Mutations in a nanobody designed against SixA

The target was the bacterial phosphohistidine phosphatase SixA: MKKLYLVRHAKSSWDNPDFSDFDRPLNKRGKHDAPFMGKLLKKENVKPDLIYSSPAVRAITTAQIFADELDYPKKKIVESISIYESGIKELEEIVQKISEEHKSVLIFGHNPALTSFANHLGNKFIDNVPTCAVVGIEFDVKNWKQVEHGTGKTFMFDFPKKYFQK

The starting nanobody was: QWQLVESGGGLVQAGGSLRLSCTASGFPFSIYFMGWYRQTAGNEREWVAFIFDDGSTIYADSVKGRFTISRDNAKNTVYLQMNSLKPEDTAVYYCAAFHFSGLIFTQYWGQGTPVTVSS

The two are predicted to dock like this:
Amino acid sequence: MKKLYLVRHAKSSWDNPDFSDFDRPLNKRGKHDAPFMGKLLKKENVKPDLIYSSPAVRAITTAQIFADELDYPKKKIVESISIYESGIKELEEIVQKISEEHKSVLIFGHNPALTSFANHLGNKFIDNVPTCAVVGIEFDVKNWKQVEHGTGKTFMFDFPKKYFQK
Amino acid sequence: QWQLVESGGGLVQAGGSLRLSCTASGFPFSIYFMGWYRQTAGNEREWVAFIFDDGSTIYADSVKGRFTISRDNAKNTVYLQMNSLKPEDTAVYYCAAFHFSGLIFTQYWGQGTPVTVSS
């Protein structure tokens, strides 16, 4: 059984217009939400053996916070520019090239691609993947190359807004 | 038949302290996350403090340093110690319990306990 967790980066700041999109940092809400969701995954006994992230500041910062909560070395996070401004094709290629030694993989990325990809792989329709949401999809396949349209079973979907209003 | 019962609310002078309690029954309290929320008339309910099943805590910025959430799993009780109270803290305070497992999200809410902070 292979498990893929799709994580949309935590909420980012628009307060400083001098930042490029790539460099936009997490806002106060995002700095609150990311550790919260990391702790939730730890409680669910999620033990990643591979983490991919977009290199955009908001995504890699979210990934680093989750890694700390999940006891995963931050230095081992794999940054991939193809996740930044990606579509379904780019994300599927990343997943299909995952080494067979890995069984529990996180990918930190962006909308609308993450929402589209979750629906592409899984068996549960998700209208929108909110910031800092986690979508867990499991695959009963022999190798990652067999992961394709409709091969996954969605088993997890949670996000901070269920718990917090402000 | 689950239940969450808040107590400890009331009227207090600004700068004073109150301790809220919330006693749970009818569900396995020790594996639930607990939170305190508050609501003023005409506004949405806002989060105040949150405590995980392992005892780790997080706070809203407006109360950080003044309020402390804690839990006693042996008594199925969560507490909110409110110090240095301000008139802006006047609200109905609600206890909430949360459990998440996969796709299943469970939440329970108490009926609330009013807190009034006079100037």

The site lay mainly on SixA's helical stretches K28 to E44 and K162 to F164, together with the strand from T154 to D158. It mixed aromatic and aliphatic side chains with many lysines, and the nanobody met it with all three CDRs and part of its framework. Numbering is sequential along each chain and follows no antibody scheme. All structures and outcomes here were computed, and none was measured.

The first round, F105E in CDR3, was predicted to hurt binding severely. The phenylalanine had rested against target K162 and Y163, whereas the glutamate variant could not be placed reliably. I suspect that a charge was a poor substitute for the ring, even beside a lysine.

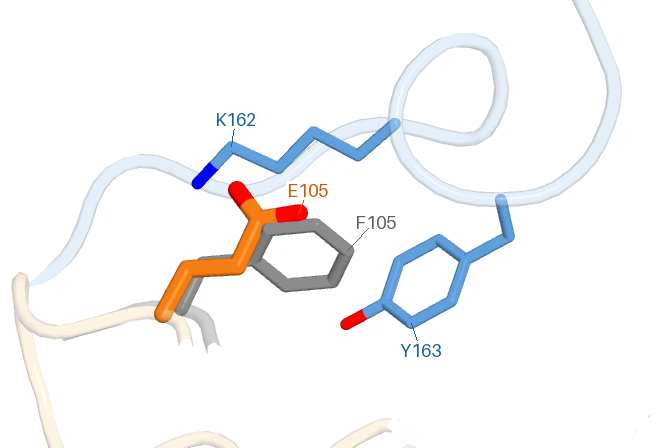
F105E beside target K162 and Y163, with the old side chain gray, the new one orange and target residues blue. Dashes in these pictures mark polar contacts in a single prediction; the text goes by what most predictions agree on, which may be fewer bonds.

L103F, also in CDR3, made the modelled binding far worse. The leucine had lain against target K124 and T154 through F157, with a backbone hydrogen bond to target F155. The variant gave no trustworthy arrangement, so I can only infer that a rigid ring fitted poorly against this strand.

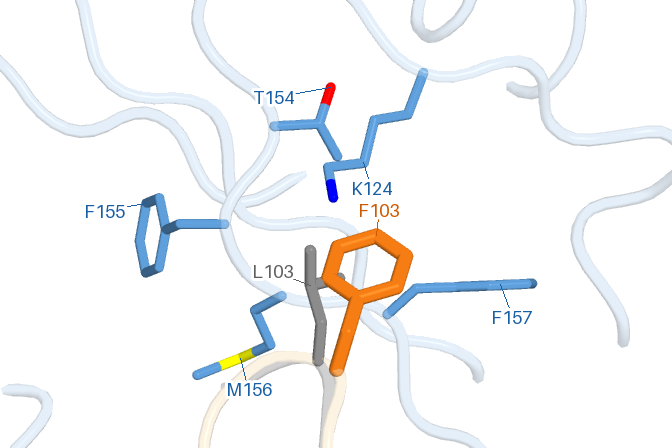
L103F with target K124 and T154 through F157.

Taken on its own, F33I in CDR1 appeared to favor binding in the prediction. Phenylalanine had touched target L40 and K43, while isoleucine kept only K43. Binder S56 gained target K39, binder I58 moved from target H32 and F164 to F36 and K39, and binder L103 lost target T154. The smaller residue may have let CDR2 settle differently against the helix. This variant became the parent sequence.

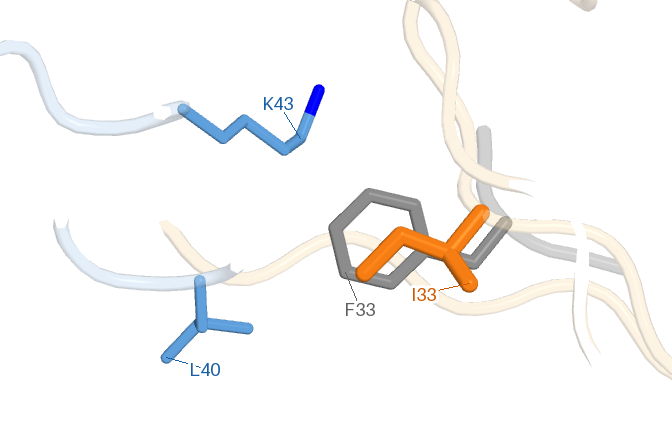
F33I with target L40 and K43.

With F100N in CDR3, predicted engagement with SixA strengthened. The ring's contacts with target M156, F157 and D158 gave way to a hydrogen bond with D158, although binder D53 lost its salt bridge to target K43. A small amide probably suited the carboxylate better than a nonpolar ring did. F100N joined F33I in the parent sequence.

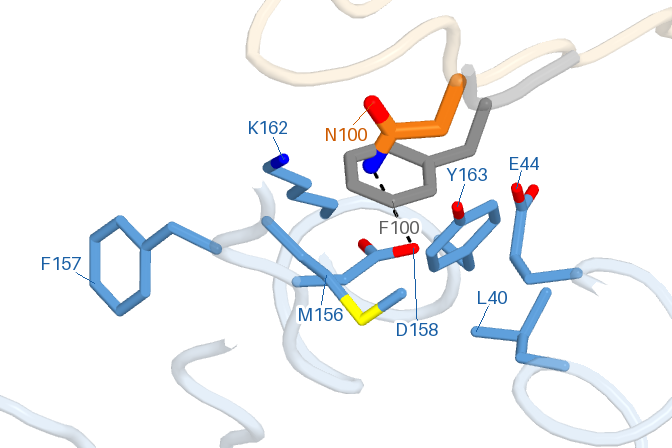
F100N among target L40, E44, M156 through D158, K162 and Y163.

I58E in CDR2 seemed not to matter for computed binding. Nonpolar contact with target F36 and K39 was exchanged for a salt bridge to K39, and binder D53 regained its bridge to target K43. The gains and losses may have cancelled, and isoleucine stayed.

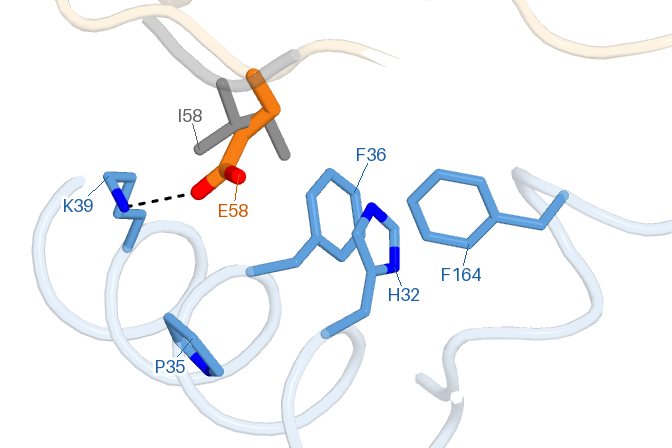
I58E with target H32, P35, F36, K39 and F164.

Next came F52Y in CDR2, which was predicted to hurt binding. Phenylalanine had contacted target F36, K39, L40 and K43, but tyrosine held only F36 and K39. Binder D53, D54 and S56 gained polar contacts with those lysines, while binder I33 and I58 lost their packing against them and binder N100 lost its bond to target D158. The hydroxyl may have disturbed a snug nonpolar seat.

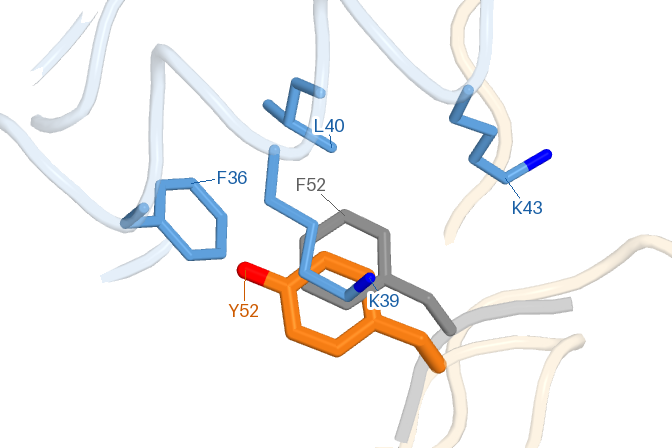
F52Y with target F36, K39, L40 and K43.

F52W at the same position also made the nanobody a worse predicted binder. Tryptophan reached target F36, K39 and K43 but missed L40. Binder I33 and I58 again came away from the lysines, though binder L103 gained target T154. The larger ring probably did not fit the same seat, and the parent sequence kept phenylalanine.

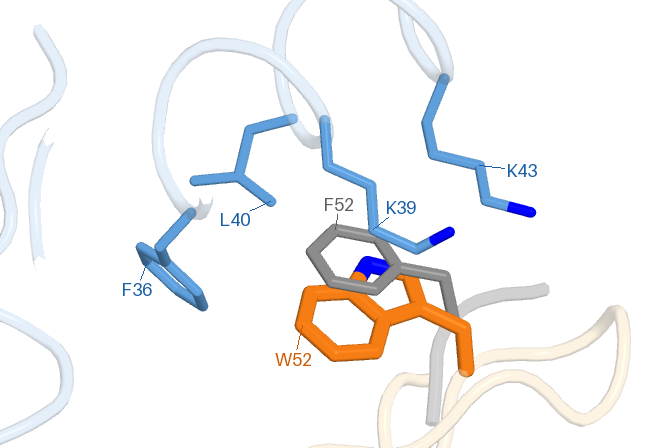
F52W with target F36, K39, L40 and K43.

By itself, D54E in CDR2 appeared neutral for modelled binding. Aspartate had only grazed target K42, and glutamate found no lasting partner. Binder D53 recovered its bridge to target K43 while binder I58 lost target K39, and the mutation was not kept.

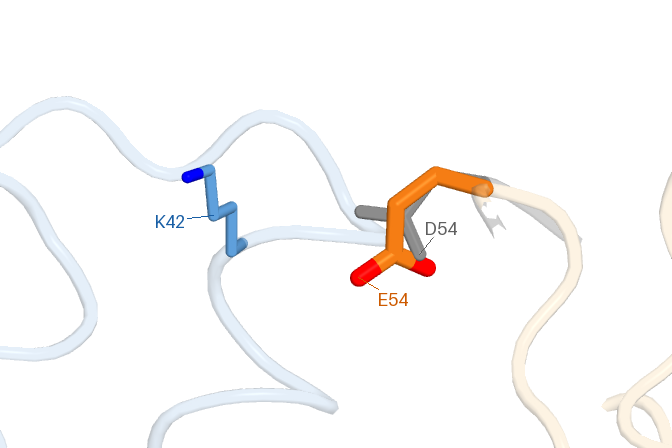
D54E near target K42.

The L103Y variant's engagement was predicted to fade. Leucine in this parent touched target K124, F155 and M156, and tyrosine added T154 and F157, so the contacts alone did not explain the loss. Together with L103F, it suggested that the strand accommodated a branched aliphatic side chain better than an aromatic one.

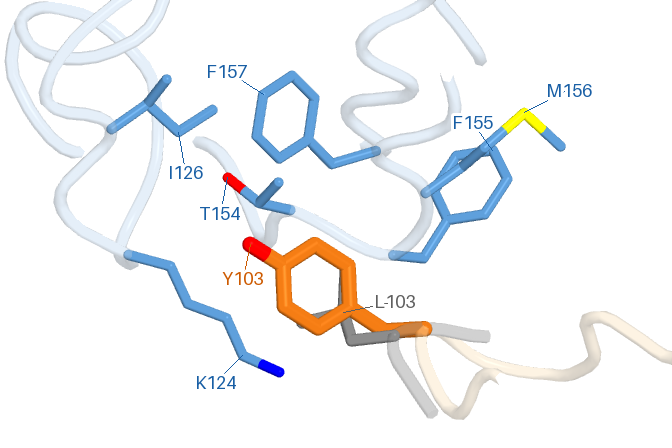
L103Y with target K124, I126 and T154 through F157.

H99V in CDR3 seemed to make no difference to computed binding. Histidine had brushed target K43, and valine made no consistent contact, although binder D53 again bridged to that lysine. The side chain apparently contributed little in this parent, which was left unchanged.

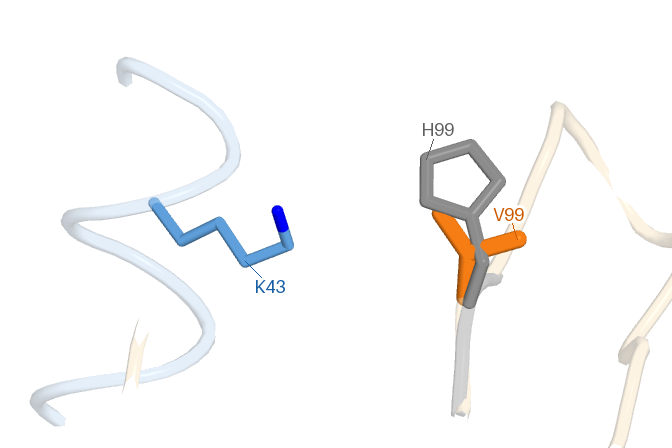
H99V near target K43.

Turning to CDR1, I31V left predicted binding about where it was. Both residues hydrogen bonded to target K43 through the binder's backbone, which would explain why shortening the side chain mattered little. The bridge from binder D53 to target K43 returned without evident benefit, and isoleucine was retained.

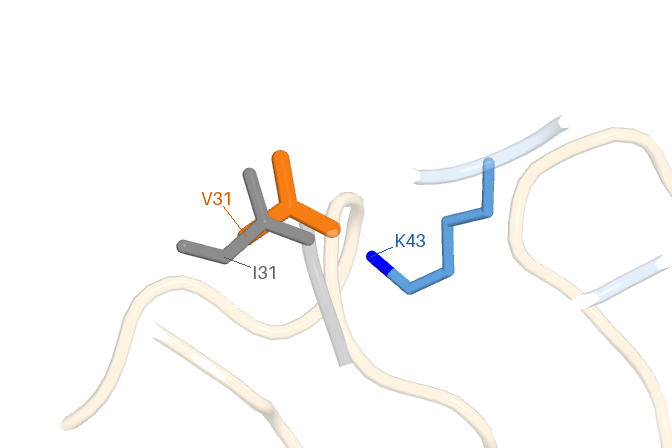
I31V with target K43.

I58F in CDR2 made the nanobody bind better in the model. Phenylalanine kept the contacts with target F36 and K39 and extended to P35, while binder D54 gained a salt bridge and binder S56 a hydrogen bond to target K39. Unlike glutamate, the ring seems to have encouraged polar contacts without giving up nonpolar ones. I58F entered the parent sequence alongside F33I and F100N.

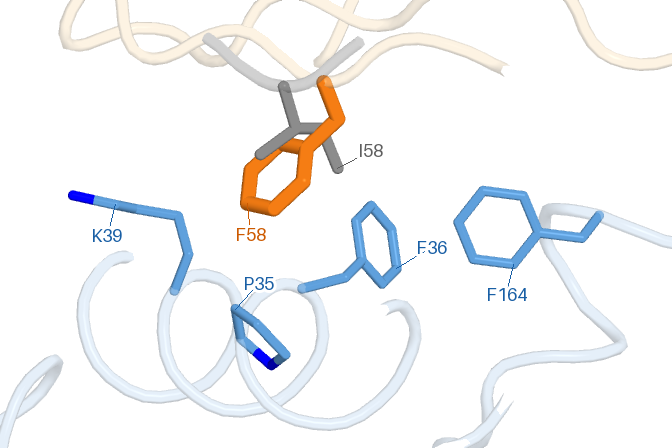
I58F with target P35, F36, K39 and F164.

Taken alone, F105P in CDR3 appeared to disfavor binding strongly in the prediction. Proline still touched target K162 but lost Y163, and binder F58 slipped off target K39. Like the glutamate result, this pointed to a need for the ring against target Y163, though proline may also have strained the loop.

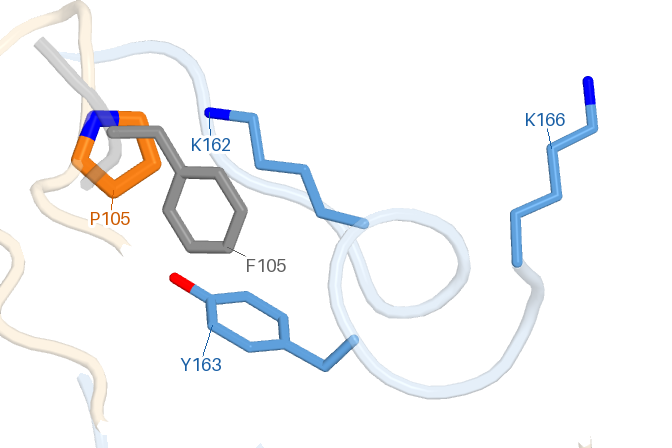
F105P with target K162, Y163 and K166.

The S101Q variant's expected engagement held steady. Neither serine nor glutamine at this CDR3 position made a persistent contact with SixA, so there was presumably little to gain or lose. Serine stayed.

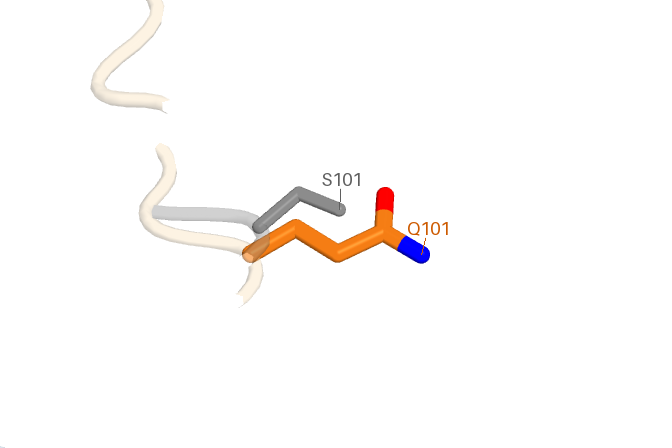
S101Q, with no target residue close enough to draw.

Y59P in CDR2 seemed not to matter for modelled binding. Both residues only skimmed target H32. Binder I33 gained contact with target Y163 and binder N100 lost its bond to target D158, perhaps an even trade, and the mutation was not carried forward.

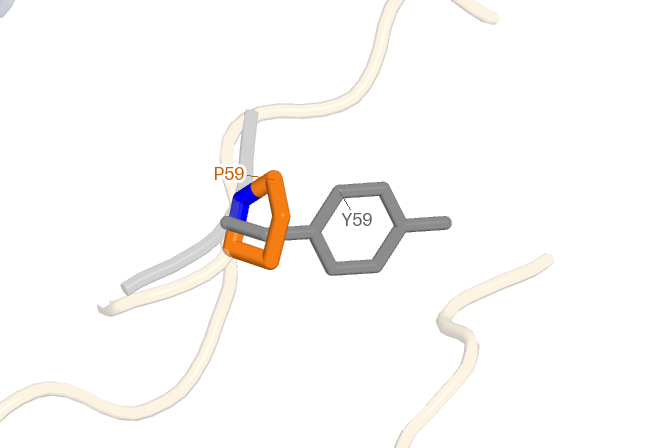
Y59P, with no target residue near enough to show.

F52Y was then tried on the parent sequence containing F58, and it was again predicted to hurt binding. This time tyrosine kept the contacts with target F36, K39, L40 and K43 and hydrogen bonded to the backbone of F36 and L40. Binder L103 gained target T154, but binder F58 lost target K39 and binder N100 lost a hydrogen bond to target Y163. Accommodating the hydroxyl apparently cost more than its bonds returned.

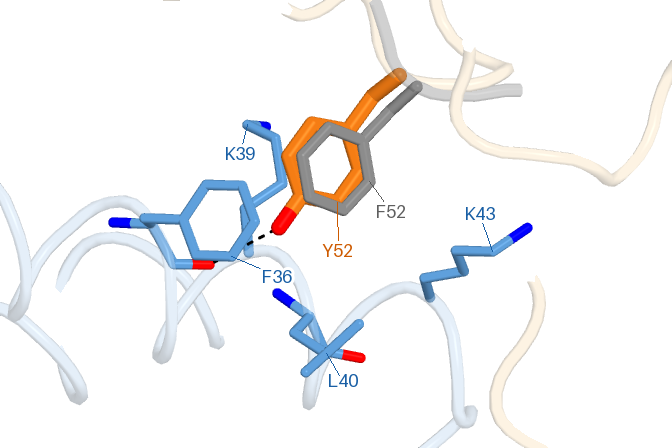
F52Y beside target F36, K39, L40 and K43.

Y59T in CDR2 made no appreciable difference to predicted binding. Threonine gave up the tyrosine's glancing contact with target H32 and formed no stable replacement. As with proline, the position looked peripheral, and the parent sequence stood.

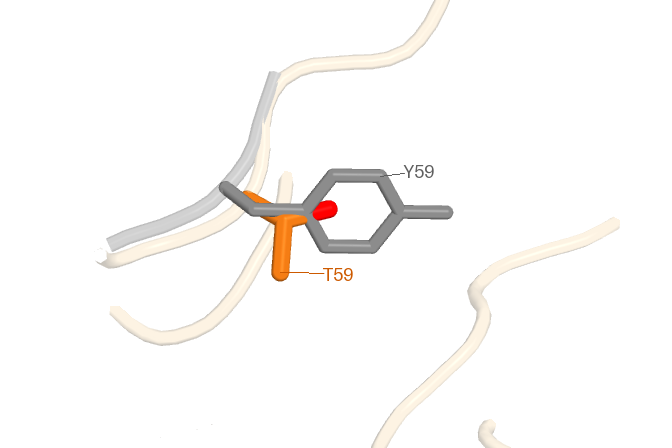
Y59T, with no target residue within drawing distance.

The best design carried F33I, I58F and F100N. It was predicted to bind far better than the start, with a confidently modelled interface, and its sequence was: QWQLVESGGGLVQAGGSLRLSCTASGFPFSIYIMGWYRQTAGNEREWVAFIFDDGSTFYADSVKGRFTISRDNAKNTVYLQMNSLKPEDTAVYYCAAFHNSGLIFTQYWGQGTPVTVSS

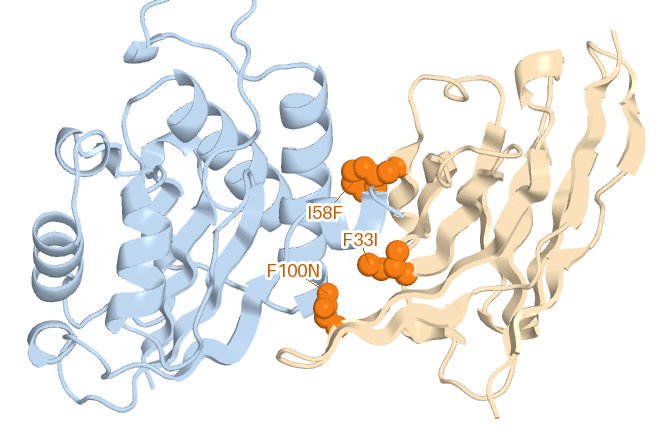
The final complex, with SixA pale blue, the nanobody pale orange and the side chains changed by F33I, I58F and F100N as orange spheres.

For this face of SixA, the predictions favor an aromatic core with closely fitted side chains. Binder F52 and F58 covered the target helix from P35 to K43, while binder W47, F50, F98 and F105 gathered around target Y163 and F164. Of these, only positions 52, 58 and 105 were varied, and phenylalanine did best at each. Elsewhere in the binder, smaller residues were preferred to rings: isoleucine at 33, leucine at 103 against the target strand, and asparagine at 100 to hydrogen bond with target D158 and Y163. Around that core, binder D54 and D61 paired with target K39 and K28, respectively.

The predictions argue against glutamate or proline at binder position 105, an aromatic residue at 103, and a hydroxyl or larger ring at 52. The substitutions tried at 31, 54, 59, 99 and 101 changed little. An added salt bridge or hydrogen bond was no guarantee of better modelled binding, especially when neighboring residues lost their packing.